# Substitutions in a nanobody against an Acinetobacter winged helix-turn-helix protein

The starting design is a nanobody modelled against a winged helix-turn-helix domain-containing protein from Acinetobacter. All structures and binding effects described here come from computation, not experiment.

Target: MDHSHIAAFQRFIAVIKAVANLPVATVKEVRNSAIPNLSCRQVQIYLKNLVETGYLRAVGNGSSEYRYYLTEQSKQLFNVTGEQS

Starting nanobody: QWQLVESGGGLVQAGGSLRLSCTASGFTFSNYFMGWYRQTAGNEREWVAAITTGGSTYYADSVKGRFTISRDNAKNTVYLQMNSLKPEDTAVYYCAAKDASFFSYDESDYYWGQGTPVTVSS

Modelled complex:
Amino acid sequence: MDHSHIAAFQRFIAVIKAVANLPVATVKEVRNSAIPNLSCRQVQIYLKNLVETGYLRAVGNGSSEYRYYLTEQSKQLFNVTGEQS
Amino acid sequence: QWQLVESGGGLVQAGGSLRLSCTASGFTFSNYFMGWYRQTAGNEREWVAAITTGGSTYYADSVKGRFTISRDNAKNTVYLQMNSLKPEDTAVYYCAAKDASFFSYDESDYYWGQGTPVTVSS
């Protein structure tokens, strides 16, 4: 049975949660907090995908470490006390 | 009115040490994550170190093992002890404060000090 989609989903959730809870969310700190068994390059792929799909925002220009922040889209996704209708 | 005032910058030889201080007023200091950033001319600010309300510390790779961030909530002050300084550490150092109870979308939402210059000569 191929559970690769579930594993990827779990990793994306862990990454978003790490960005929410870290004082500064760099690739290294997100890796160490969320998925320490993957390389920083692998974690960068998750972060890039989340930025491209609007769940995260990256600050930086390549001359220093990028820092990642939640977007409103991410906050709304995890607001389980939201509206009933 | 909130205020962050950095001090302790100056000129130092490579291999030397400096201790930066940042004193806060006008907000409940113990509710804020504190951080140090640095900037050279023509470049964006880069993150250096951070400390949570609970005292957990975080460091950029370029300074890990050489710099230590600490805080004293009774004095509303965050410190950066900088050891084994290198010419590459030359920059203006900024103190920053982030309310721990709010998500920020970027660093423009932080409180920022005016900066203290550090020069490391070879």
């Amino acid at each position: 049975m191929d559970h690769s989609h579930i594993a990827a989903f779990q990793r994306f959730i862990a990454v978003i949660k790490a960005v929410a809870n870290l004082p500064v969310a760099t690739v290294k700190e997100v890796r160490n907090s969320a998925i320490p068994n993957l390389s920083c390059r692998q974690v960068q792929i998750y972060l890039k995908n989340l930025v491209e799909t609007g769940y995260l925002r990256a600050v930086g220009n390549g001359s220093s470490e990028y820092r990642y922040y939640l977007t409103e889209q991410s906050k709304q996704l995890f607001n389980v006390t939201g509206e009933q209708s | 009115q909130w205020q962050l005032v950095e001090s302790g910058g100056g000129l130092v030889q490579a291999g030397g040490s400096l201790r930066l201080s940042c004193t806060a007023s006008g907000f409940t200091f113990s509710n804020y994550f504190m951080g140090w950033y640095r900037q050279t001319a023509g470049n964006e600010r880069e993150w250096v170190a951070a400390i949570t309300t609970g005292g957990s510390t975080y460091y950029a790779d370029s300074v890990k093992g050489r710099f230590t961030i600490s805080r004293d909530n009774a004095k509303n002050t965050v410190y950066l002890q900088m050891n084994s300084l290198k010419p590459e550490d030359t920059a203006v150092y900024y103190c920053a404060a982030k309310d721990a109870s709010f998500f920020s979308y970027d660093e423009s939402d932080y409180y920022w000090g005016q900066g203290t210059p550090v020069t490391v000569s070879s």

Numbering is sequential along each chain and follows no antibody scheme. The nanobody's F33 in CDR1 and A50, T52 and Y58 in CDR2 gather around target P23. In the framework, W47 lies against target V24, T26 and R67, while D61 pairs with target K28. CDR3 rests F103 and Y105 on the surface around target L70, and its D106 and E107 form salt bridges with target R57 and R67, respectively. Each mutant is compared with the parent sequence, the best design up to that point.

1. F103R, in CDR3, is computed to be favorable. The phenylalanine lies against target A20, L70 and K75; the arginine keeps A20 and L70 but leaves K75. Its long aliphatic stem may stand in for the ring, although the contacts do not explain the gain. R103 enters the parent sequence.

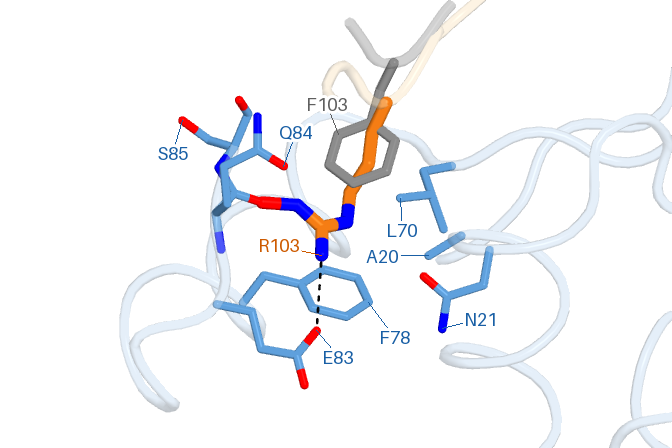
F103R with target A20, N21, L70 and F78; in close-ups the old side chain is gray, the new one orange and target residues blue. The close-ups each come from a single predicted structure, whose polar contacts are dashed; the text goes by what most predictions agree on, which may be fewer bonds.

2. K98F/R103Y, both in CDR3, ranks far lower. In the parent sequence, K98 grazes target L22 and R103 rests on target A20 and L70. With aromatic rings replacing both positive charges, the nanobody cannot be placed reliably, and neither substitution can be blamed alone.

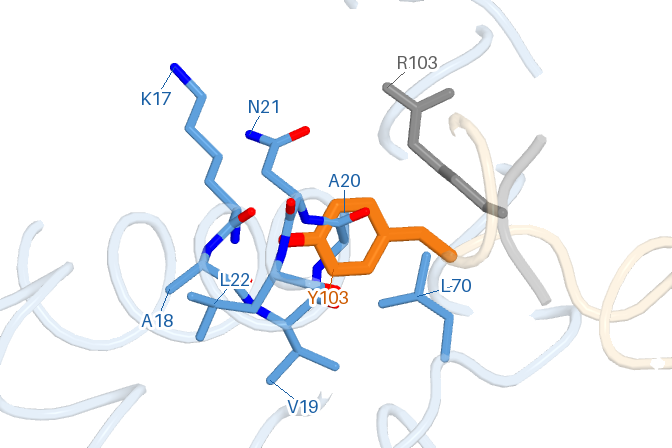
R103Y, overlaid on the parent pose, with target K17 through L22 and L70.

3. Y58L, in CDR2, leaves predicted binding about the same and is not kept. Leucine retains the tyrosine's contacts with target P23 and E29 but loses L22, while framework Y37 and E44 gain contacts and A50 leaves target P23. The aromatic ring appears dispensable here.

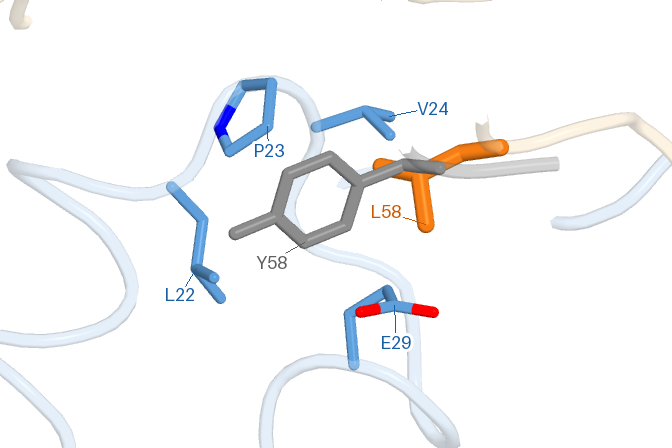
Y58L with target L22, P23, V24 and E29.

4. S101T/D106I, in CDR3, is predicted to weaken binding. Neither serine nor threonine at 101 has a steady partner. Isoleucine at 106 gives up the salt bridge to target R57 and only brushes Y69. Nearby, R103 leaves target A20 and L70 as F102 settles on target A20 and N21, suggesting a loop rearrangement that either substitution could cause.

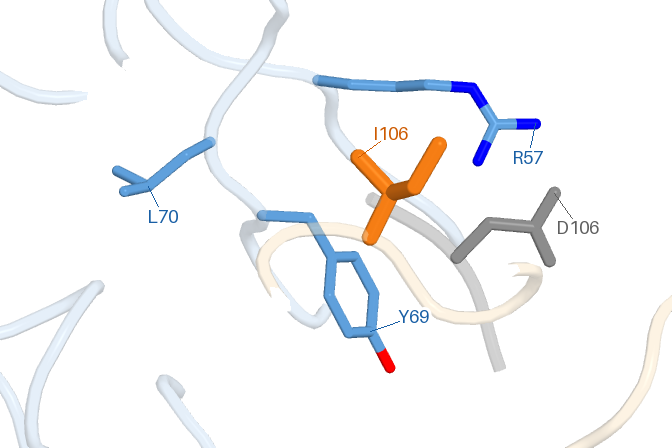
D106I with target R57, Y69 and L70.

5. With Y58R/S104R, spanning CDR2 and CDR3, computed binding goes down. R58 gains a salt bridge to target E29 but loses the tyrosine's packing on L22 and P23. R104, like the serine, scarcely reaches target Y69 and L70. The new ion pair may not repay the lost packing, though the bulk or charge at 104 could also be responsible.

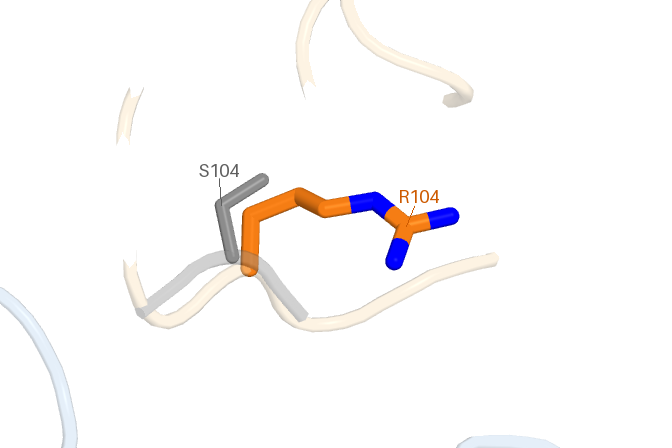
S104R, with no target residue near enough to draw.

6. S101H, in CDR3, ranks lower. The serine has no lasting target contact, and the histidine only grazes the target's terminal S85. Nanobody K98 gains a hydrogen bond to the backbone of target L22, so the contacts offer no clear reason for the decline.

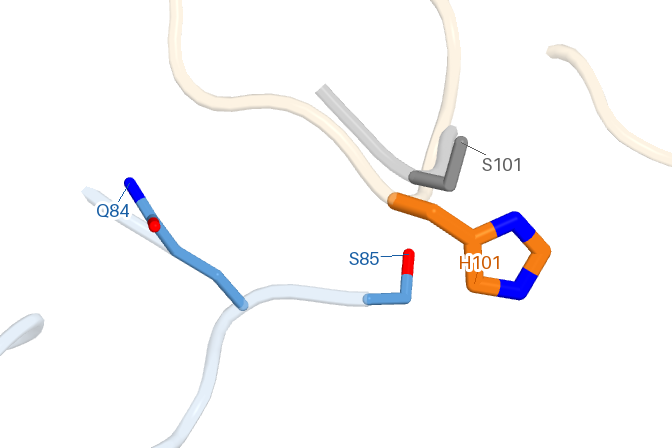
S101H with target Q84 and S85.

7. Y105E, in CDR3, is computed to be roughly neutral. Tyrosine spreads across target L70, T71, E72 and K75. Glutamate keeps the T71 contact and the main-chain hydrogen bond to target R57, and forms salt bridges with R57 and K75. These may offset the reduced packing and the nearby negative charge of target E72. The parent sequence keeps Y105.

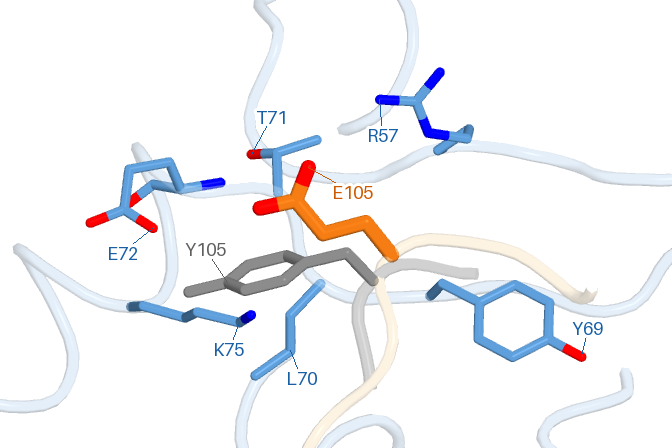
Y105E with target R57, L70, T71, E72 and K75.

8. S104N, in CDR3, is predicted to strengthen binding. Where serine only skims target Y69 and L70, asparagine hydrogen-bonds to the backbone of target V19 and L22 and packs against A20 and Y69. Its own main chain also bonds with that of target A20 and L70. The longer amide seems to reach backbone groups that serine cannot, anchoring the loop. N104 joins R103 in the parent sequence.

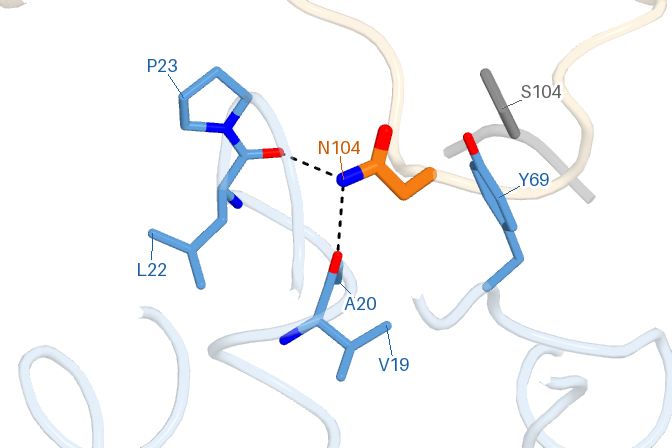
S104N with target V19, A20, L22, P23 and Y69.

9. With N104D, predicted binding is much weaker. Aspartate holds none of the asparagine's contacts, and neighboring R103 and Y105 both leave target L70. The two side chains are similar in shape, but a carboxylate cannot donate hydrogen bonds to backbone carbonyls, which probably accounts for the loss.

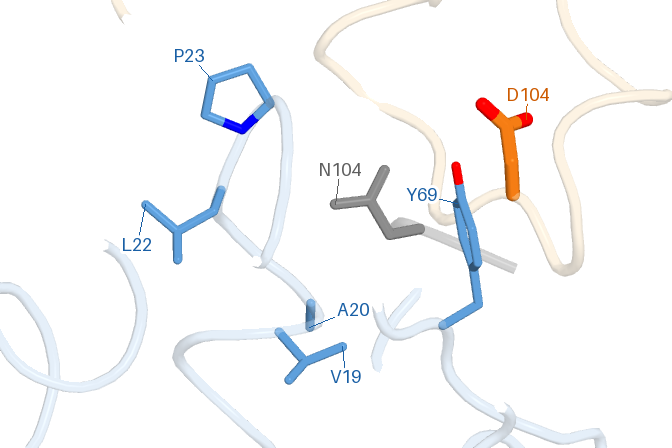
N104D with target V19, A20, L22, P23 and Y69.

10. Y105L is computed to be unfavorable. The tyrosine rests on target L70 and K75 and bonds through its main chain to R57, whereas leucine merely brushes target Y69. N104 also loses its bonds to target V19 and A20. Leucine may supply neither tyrosine's broad surface nor glutamate's compensating ion pairs, letting CDR3 slip.

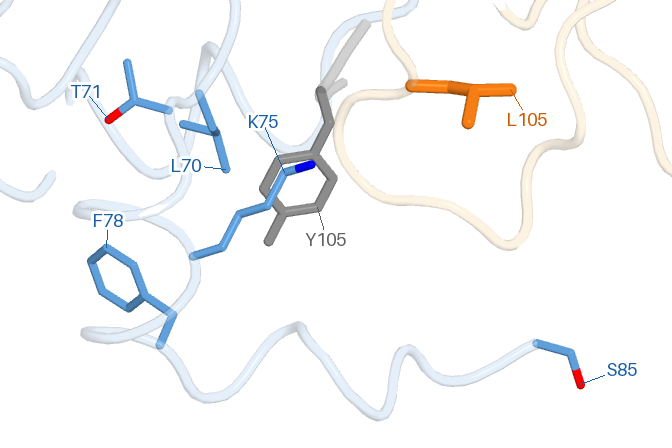
Y105L with target L70, T71, K75 and F78.

11. R103F/E107G, in CDR3, ranks far lower. In the current parent sequence, R103 contacts target A20, L70, F78 and S85 and pairs with E83, while E107 pairs with target R67 and hydrogen-bonds to Y69. The mutant yields no trustworthy pose. Because the starting design docks with F103, removal of the glutamate is the likelier cause, though it is not tested alone.

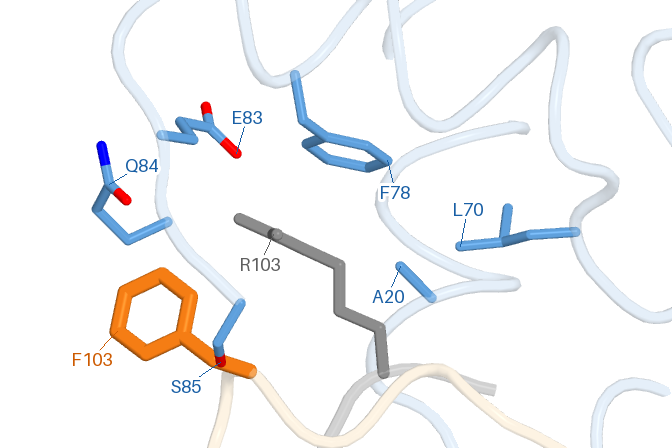
R103F, overlaid on the parent pose, with target A20, L70, F78 and E83.

12. With E107I/Y110I, also in CDR3, computed binding drops sharply, and the mutant's placement is too uncertain to assign contacts. Isoleucine cannot reproduce the polar bonds from E107 to target R67 and Y69, whereas Y110 has only a marginal contact with Y69 to lose. Suspicion again falls on position 107, without isolating it.

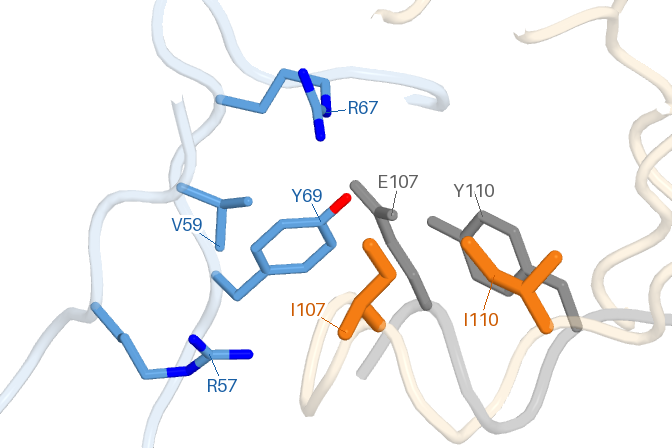
E107I/Y110I with target R57, V59, R67 and Y69.

13. F102N/R103N, in CDR3, is computed to be strongly unfavorable. Position 102 grazes target A20 before and after. N103 still touches target A20 and L70 but lacks the arginine's contacts with F78, S85 and E83. Shorter reach at 103 may matter, as may the loss of a ring that could help shape the loop.

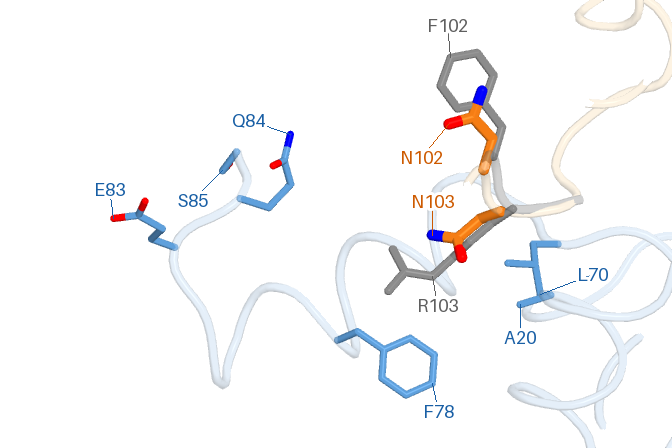
F102N/R103N with target A20, L70, F78, E83 and S85.

14. A50S, in CDR2, ranks about level with the parent sequence and is not kept. Both small side chains sit at the edge of contact with target P23 and V24, and the added hydroxyl apparently finds no partner there.

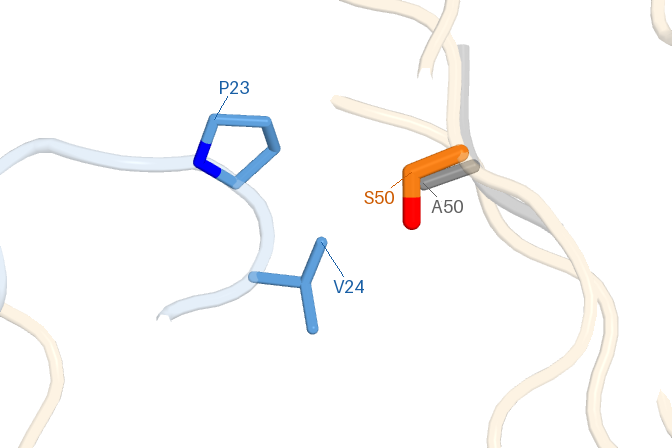
A50S with target P23 and V24.

15. D106I alone is predicted to weaken binding greatly. In this parent sequence the aspartate only skims target R57 and Y69, and isoleucine likewise skims R57, L70 and E72. The larger changes lie nearby: R103 leaves target L70 and F78, and N104 loses its bond to target V19. A branched, nonpolar residue at 106 probably disturbs the loop's conformation.

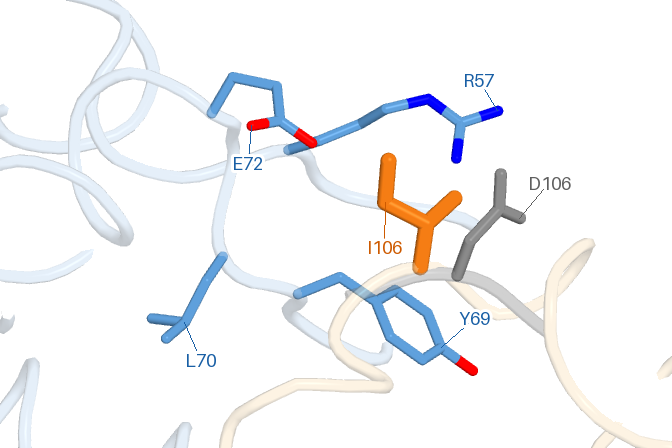
D106I with target R57, Y69, L70 and E72.

16. With Y59I/D106N, in CDR2 and CDR3, computed binding goes up, and both substitutions are kept. I59 loses the tyrosine's faint contacts with target K28 and E65. N106 lies lightly against target R57 and Y69, as aspartate does, and Y105 regains target T71. Position 106 seems not to need a charge, but these small changes neither explain the gain nor assign it to one substitution.

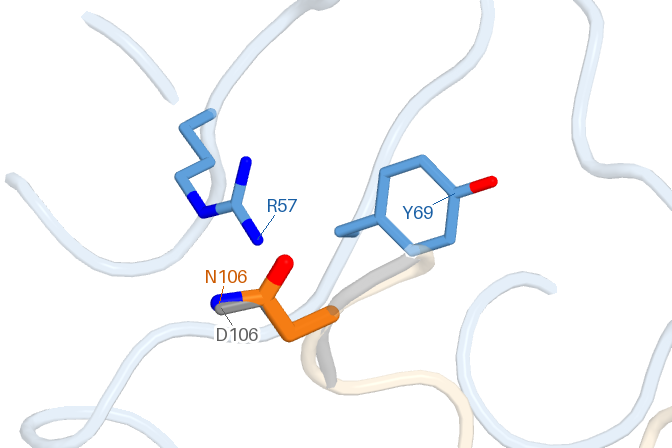
D106N with target R57 and Y69.

The best design overall is Y59I/F103R/S104N/D106N. It ranks far higher than the start, and its interface is predicted with moderate confidence.

Final nanobody: QWQLVESGGGLVQAGGSLRLSCTASGFTFSNYFMGWYRQTAGNEREWVAAITTGGSTYIADSVKGRFTISRDNAKNTVYLQMNSLKPEDTAVYYCAAKDASFRNYNESDYYWGQGTPVTVSS

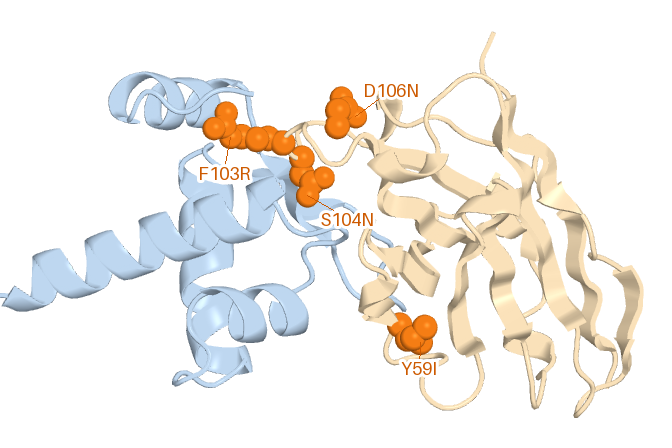
The final complex, with the target pale blue, the nanobody pale orange and the side chains that differ from the start as orange spheres.

Against this target, the predictions favor a CDR3 that spans from target V19–L22 to the strand bearing Y69 and L70. The clearest preference is for asparagine at nanobody position 104, whose amide can donate hydrogen bonds to the target backbone. Around it, they favor a long arginine at 103 over target A20, L70 and F78, tyrosine or glutamate at 105, and a small polar residue at 106. Glutamate at 107, facing target R67 and Y69, appears worth keeping, though the evidence comes from paired substitutions. Outside CDR3, F33, T52 and Y58 cover target P23, with leucine tolerated at 58, while W47 and D61 supply framework contacts that remain untested.

The predictions disfavor aspartate at 104, leucine at 105, isoleucine at 106 and histidine at 101, as well as paired changes that strip away R103 or E107. Even a CDR3 residue that hardly meets the target calls for care, since changing it can dislodge the modelled contacts of its neighbors.